# Substitutions in a minibinder against a RelE/ParE family toxin

The target is a type II toxin-antitoxin system RelE/ParE family toxin from Flavobacteriaceae.

Target sequence: MIVFQRNVIEEFDDLVFSLYTQDYFYSLMAAEVYVDKIIDFIKTKIVTFPSKKSPKMLQTYGSRYIFYKANKRTTWFIFFENYNQNYLITKIINNHIGDSKYLNEDI

Starting binder sequence: MIRRWRRELERQNKKFFKQLLAQAKKTKKSAAAAFVDSDDPTSLVLLLFEGAGESVSPSFLDFLYDIVKE

This is the structural model for those sequences.
Amino acid sequence: MIVFQRNVIEEFDDLVFSLYTQDYFYSLMAAEVYVDKIIDFIKTKIVTFPSKKSPKMLQTYGSRYIFYKANKRTTWFIFFENYNQNYLITKIINNHIGDSKYLNEDI
Amino acid sequence: MIRRWRRELERQNKKFFKQLLAQAKKTKKSAAAAFVDSDDPTSLVLLLFEGAGESVSPSFLDFLYDIVKE
């Protein structure tokens, strides 16, 4: 089962708001669709997509991560904990944030 | 404007906790669980993970506490 920590749900809300207020999208609905695609990727791919162990300095984000290439310039890194067949999503960041320099976009 | 994905994710979190709690209650009926004299839902779920030999991450503890607080 795939579940999302409350701080991640709040980060998705903040992301929708930021994308719209910073004029990345003309409508709030378009920003919501962008975030919905990230969530859909997680729900459909996290079980089968090759994950990587988080580097030491980022292990407080989560033990493992996957990546989602939203477009040519933006990659999202999605951190999670895995317990048997259960996945807890614990943090998201993108490749424009300094912490992403420790992460890998290779499968 | 209401974010349908937010309601769906929160609903799935509650469903997951209910499934863990149900499994923990089954474990509490075992002889090993008879030594735990607590009806606290979070303590019951933690007993399930400890009984299976699994460690519980800080993020997972925060997730459980957030659900119980609601």

Nothing here comes from a binding measurement; every structure and effect is predicted.

## 1. F16L and E54H

Binder F16, in helix 1, becomes a smaller leucine, and loop residue E54 becomes histidine. Their contacts are unknown, since the starting binder cannot be placed reliably on the target.

The short version: likely worse binding. The variant cannot be placed either, so contacts offer no explanation. The starting sequence remains the working design.

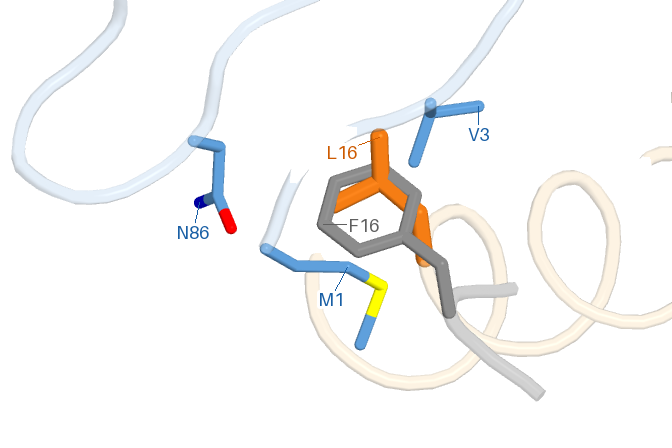
F16L near target M1, V3 and N86, with the old side chain gray, the new one orange and target residues blue. Throughout, dashed lines are the polar contacts of just the one model drawn; the text goes by what most predictions agree on, which may be fewer bonds.

## 2. W5R and S59N

W5 in helix 1 becomes a positively charged arginine, and S59 in helix 4 becomes asparagine. Neither old residue has known contacts.

Relative to the working design, the pair strengthens the predicted association, and both are kept. The binder now has a defined position. R5 forms salt bridges with target D13, E32 and D36 and lies against I39. N59 rests on target T90 and hydrogen-bonds to Q5, E81 and the T60 backbone. Arginine plausibly suits the acidic patch, and asparagine's amide its polar neighbors, but their contributions cannot be separated.

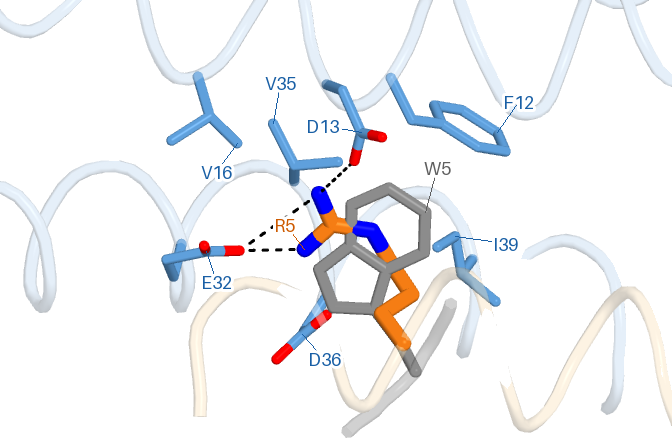
W5R with target D13, E32, D36 and I39.

## 3. F49H and D66N

F49 in helix 3 rests against target Y83, and D66 in helix 4 against target R6. The substitutions make the first more polar and neutralize the second.

Grafting them onto the working design loosens its predicted grip. The binder's placement becomes uncertain, perhaps because histidine covers tyrosine less well, or because an acid is useful beside the target's arginine.

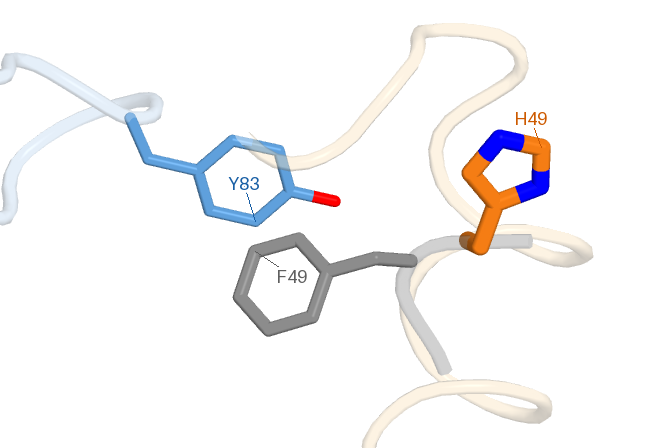
F49H beside target Y83.

## 4. F16M and E54K

F16, which covers target M1, V3 and N86, becomes a flexible methionine. E54, which only grazes target Y83 and N84, reverses its charge.

With these substitutions, the binder is predicted to hold the target less firmly. No reliable arrangement emerges. Position 16 has more contact to lose and is the likelier cause, though it is not tested alone.

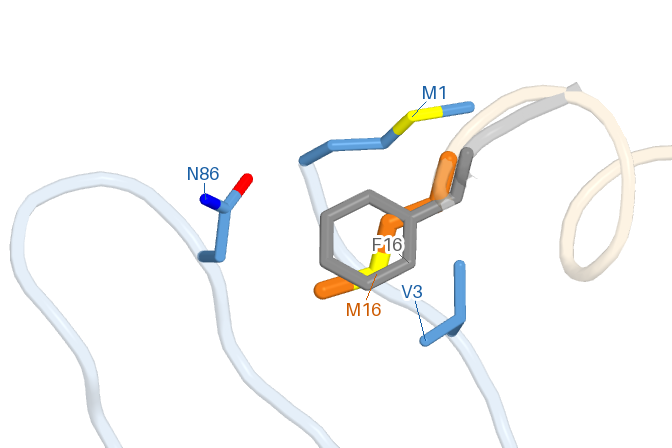
F16M near target M1, V3 and N86.

## 5. R6Q and F60M

Binder R6 lies along target I9 and forms a salt bridge with D13, while F60 in helix 4 contacts target Y83 and L88. Glutamine removes the charge and methionine the ring.

Owing to the pair, the modelled complex weakens and loses its defined geometry. Glutamine cannot form the salt bridge, which may account for this.

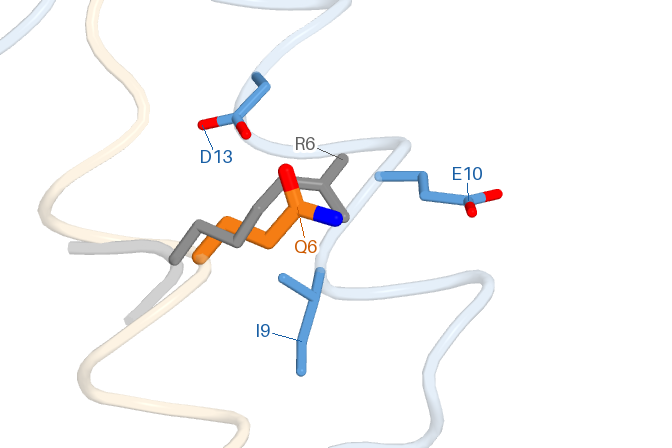
R6Q with target I9, E10 and D13.

## 6. R5D, R6N, L9V and S57K

Both arginines facing the target's acidic patch are replaced. L9, which contacts target F4 and I9, shrinks to valine. S57, which touches target E81 and hydrogen-bonds to Y83, becomes lysine.

In short, binding is likely much worse. The model finds no dependable placement. Putting aspartate among the target's acids probably trades attraction for repulsion, although any of the four could contribute.

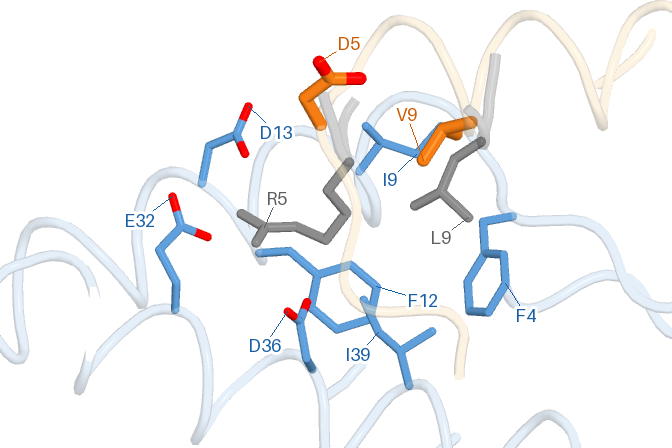
R5D and L9V, laid onto the earlier design's pose, with target F4, I9, D13, E32 and D36.

## 7. K15L and F16I

K15 leans on target M1, and neighboring F16 covers target M1, V3 and N86. Both become aliphatic.

Compared with the working design, the predicted association is far weaker, and the binder's position is unresolved. Isoleucine branches close to the backbone, which may suit this helix and contact poorly; K15L could also be responsible.

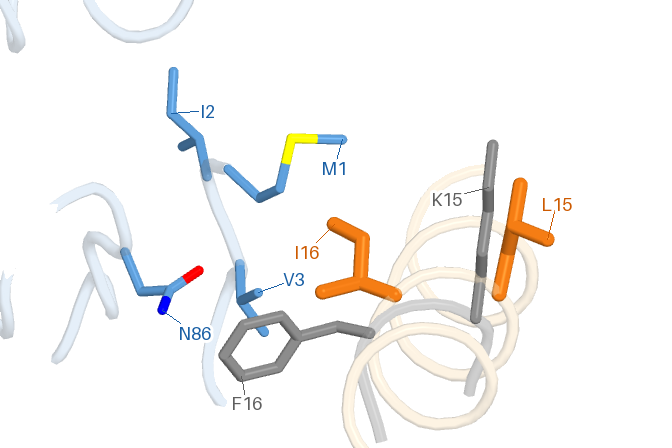
F16I and K15L near target M1, I2, V3 and N86.

## 8. E10K and F60L

Binder E10, at the fringe of target I9, reverses its charge. F60, against target Y83 and L88, becomes leucine.

Adding these leaves the predicted grip about the same, and neither is kept. K10 stays peripheral, and L60 touches only target Y83. Binder S57 loses its backbone hydrogen bond to target Y83, and binder E70 its salt bridge to target R6. Apparently neither those bonds nor the ring at 60 is essential.

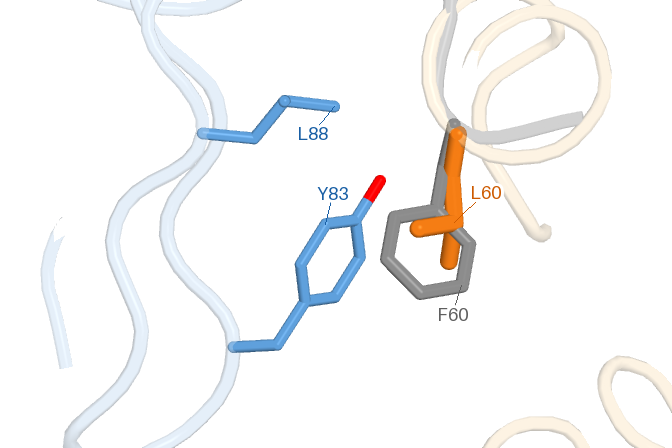
F60L with target Y83 and L88.

## 9. F16L and E54L

Leucine replaces both F16, over target M1, V3 and N86, and E54, at the edge of target Y83 and N84.

With this pair, the binder is expected to hold the target much less firmly. It has no trustworthy placement. A smaller residue at 16 or an exposed hydrophobic group in the loop might be costly here, but the two cannot be distinguished.

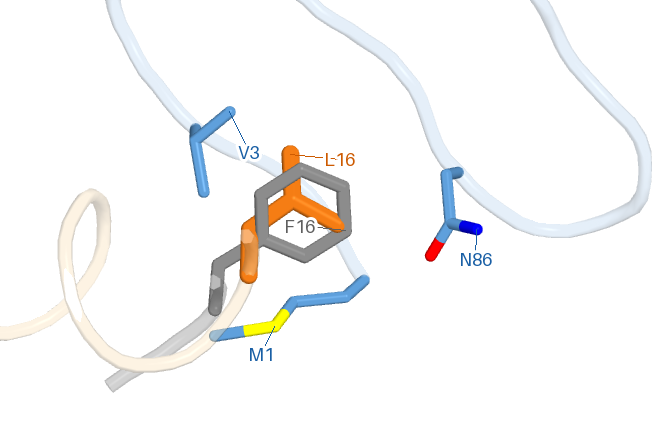
F16L beside target M1, V3 and N86.

## 10. R6M, N13F, S57L and F60L

Three polar binder residues turn hydrophobic: R6, paired with target D13; N13, hydrogen-bonded to the target F4 backbone; and S57, bonded to target Y83. F60, against target Y83 and L88, becomes leucine.

The modelled complex weakens sharply and is no longer well defined. F60L was tolerated in design 8, so suspicion falls on the others, especially the loss of the salt bridge and of N13's amide.

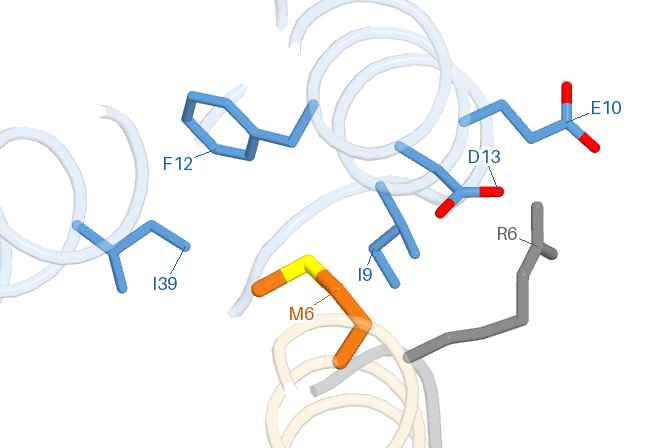
R6M with target I9, D13 and I39.

## 11. R6V and L9P

Binder R6 contacts target I9 and D13, and L9 sits against target F4 and I9. They become valine and proline.

The likely result is worse binding, with no settled arrangement. Valine cannot pair with aspartate, and proline, lacking a backbone NH, probably disrupts helix 1.

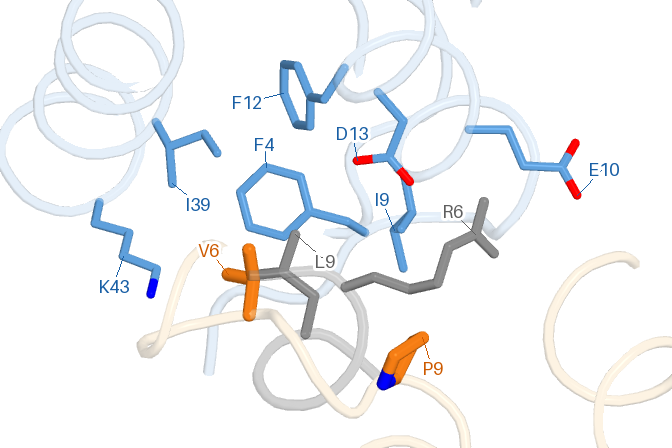
R6V and L9P, laid onto the earlier design's pose, with target F4, I9 and D13.

## 12. L9F and N13L

L9, against target F4 and I9, grows into phenylalanine. N13, bonded to the target F4 backbone, becomes a similarly sized but nonpolar leucine.

Relative to the working design, these greatly weaken the predicted association. The binder cannot be positioned reliably. The ring may crowd its site, and leucine cannot supply the hydrogen bond to the target's strand.

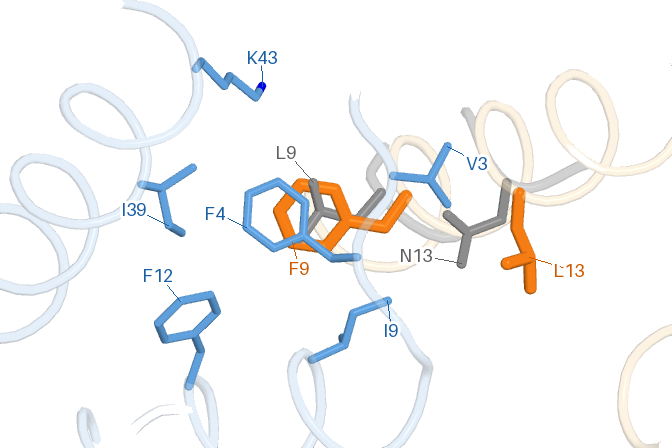
L9F and N13L with target V3, F4 and I9.

## 13. K15R and E54K

K15, against target M1, keeps its charge as arginine. E54, brushing target Y83 and N84, becomes lysine.

Grafting these on leaves the predicted grip essentially unchanged, and the working design stands. R15 only skims target M1, while K54 gains a hydrogen bond to target N84 and binder S57 rearranges its contacts. Both positions seem peripheral, which points further toward F16M as the problem in design 4.

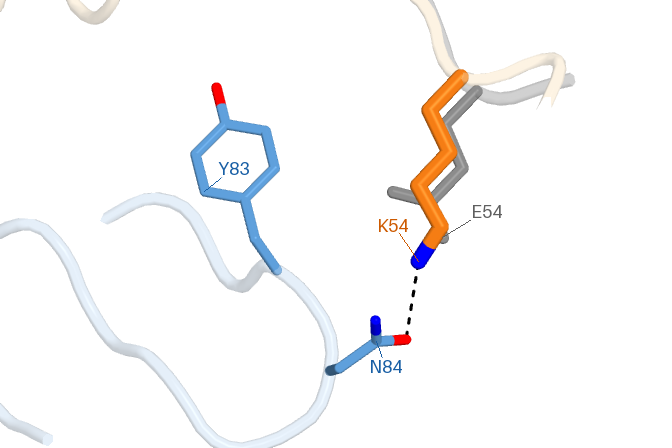
E54K with target Y83 and N84.

## 14. E10W, N13E, F16L and E70D

Binder E10 grazes target I9, N13 bonds to the target F4 backbone, and F16 covers target M1, V3 and N86. The final residue, E70, forms a salt bridge with target R6.

With all four replaced, the binder is predicted to hold on far less firmly, and its placement is uncertain. This is the third large decline involving N13, suggesting that its amide matters: glutamate's charged side chain cannot donate a hydrogen bond.

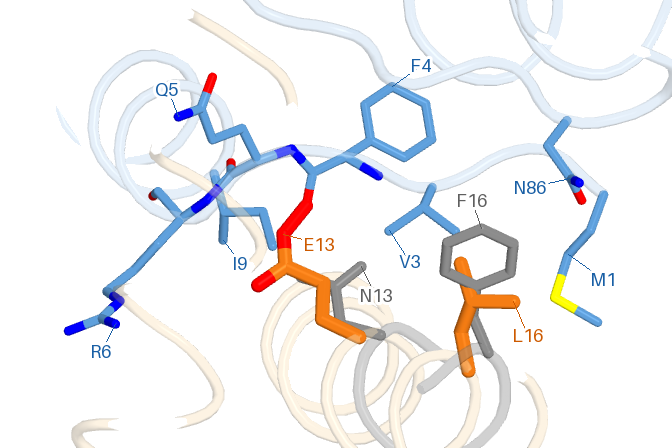
F16L and N13E with target M1, V3, F4 and N86.

## 15. R3T and S57I

R3 in helix 1 has no lasting target contact and becomes threonine. S57, touching target E81 and hydrogen-bonded to Y83, becomes isoleucine.

Owing to this pair, the modelled complex strengthens greatly, and both join the working design. Yet neither new residue contacts the target steadily. Instead, binder M1 meets target E32, I2 meets target V16, and the E50 backbone bonds to target Y83. Binder N59 loses its bond to target T60, and F60 leaves target Y83. The benefit may come indirectly from how the helices settle; the contacts do not clearly explain it.

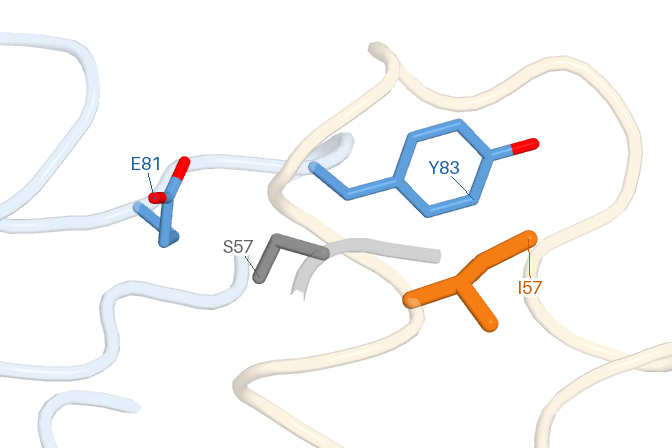
S57I near target E81 and Y83.

## 16. K15A, F16L, L47A and D62Q

K15 touches target M1, and F16 covers target M1, V3 and N86. L47 in helix 3 makes no regular target contact, and D62 in helix 4 grazes target Q5.

The short version: likely better binding, and all four are carried forward. L16 retains target M1 and V3, while the other three contribute little or no contact. Binder R5 gains a salt bridge to target D40, Q12 a hydrogen bond to target K43, and S55 one to target S63, as the binder's first two residues lose some contacts.

F16L accompanied declines in designs 1, 9 and 14, so its effect apparently depends on the surrounding sequence, or its companions were at fault.

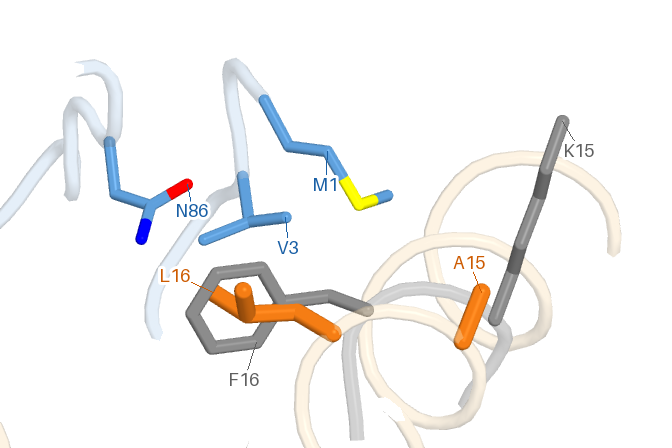
F16L and K15A near target M1, V3 and N86.

## 17. L16A, F60I, Q62K and D66G

L16 contacts target M1 and V3, F60 contacts target L88, and Q62 brushes target Q5. D66 rests against target R6 and bonds to it through the binder backbone.

Against the working design, the predicted association is much weaker. I60 and K62 keep their contacts, but A16 no longer reaches target V3, and G66 retains only the backbone bond. The binder R5 bridge to target D40 and the V56 contact with target Y83 also disappear. Trimming side chains at 16 and 66 plausibly leaves too little surface contact.

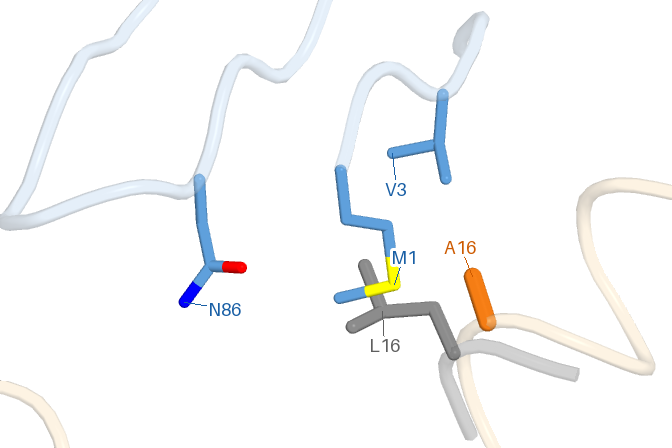
L16A with target M1, V3 and N86.

## 18. L16V and N59R

L16, against target M1 and V3, shortens to valine. N59, which hydrogen-bonds to target Q5 and E81 and rests on E81 and T90, lengthens to arginine.

Introducing these greatly loosens the predicted grip. V16 keeps both partners. R59 still touches target E81 and T90 but trades both hydrogen bonds for one to the target T60 backbone. Binder R5 shifts from target D40 toward D13 and E32, and V56 leaves target Y83. Arginine may be too long for this site despite the nearby acid, though valine could share the blame.

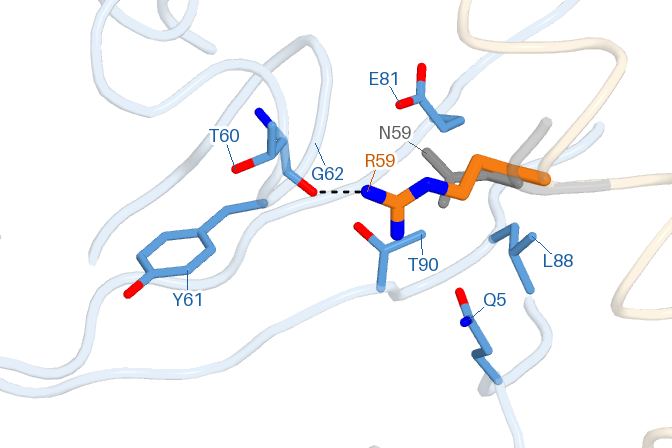
N59R with target Q5, T60, E81 and T90.

## 19. Q12I and V45I

Q12 hydrogen-bonds to target K43, while V45 in helix 3 makes no sustained target contact. Both become isoleucine.

With this pair, the binder is predicted to hold the target much less firmly. I12 loses the hydrogen bond and only skims target M1, I2 and V3, and I45 stays clear of the target. The salt bridges from binder R5 to target D40 and binder R6 to target D13 vanish too, suggesting that Q12 helps seat helix 1, though an internal effect of V45I remains possible.

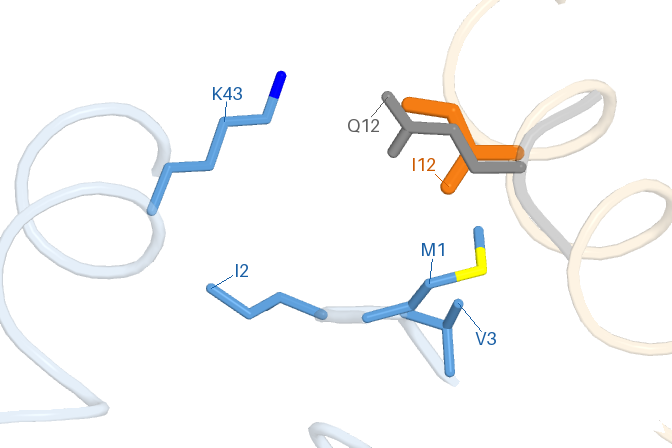
Q12I with target M1, I2, V3 and K43.

## The final design

Design 16 is the best overall, with a confidently modelled interface and far better predicted binding than the start. It carries R3T, W5R, K15A, F16L, L47A, S57I, S59N and D62Q.

Final binder sequence: MITRRRRELERQNKALFKQLLAQAKKTKKSAAAAFVDSDDPTSLVLALFEGAGESVIPNFLQFLYDIVKE

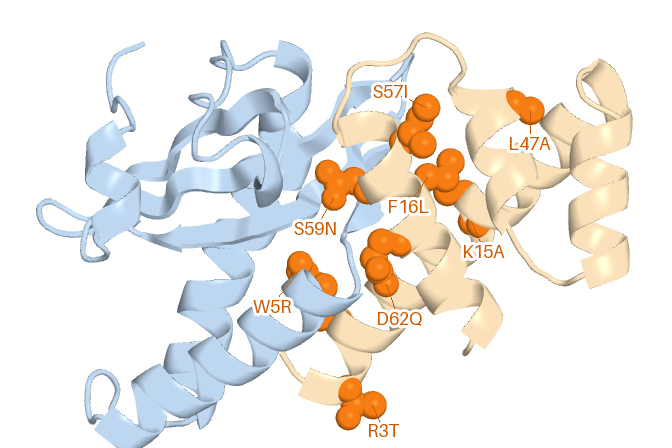
The final complex, with the target pale blue, the binder pale orange and side chains that differ from the start as orange spheres.

## What this target wants

Substitutions always came in groups, so preferences at single positions are inferences. Along binder helix 1, the predictions favor arginines at 5 and 6, facing target D40 and D13, and polar partners for target K43, supplied by E8 and Q12. They favor leucine at 9 against target F4 and I9, and asparagine at 13 for the target F4 backbone. Position 16 needs a substantial hydrophobic side chain over target M1 and V3: leucine in the final design, phenylalanine earlier.

On the target's strands, binder F49, A52 and V56 surround Y83, while F60 and F63 cover L88, with F63 also reaching V3. Compact polar residues suit 55 and 59, which both hydrogen-bond to target E81. Binder D66 lies against target R6.

The predictions disfavor removing the charges at 5 and 6, putting proline in helix 1, replacing the amides at 12 and 13, shrinking 16 below leucine, and lengthening 59 to arginine. Fringe positions 10, 15 and 54 tolerate some changes, and residues with no steady contact, such as 3 and 57, can still matter to predicted binding.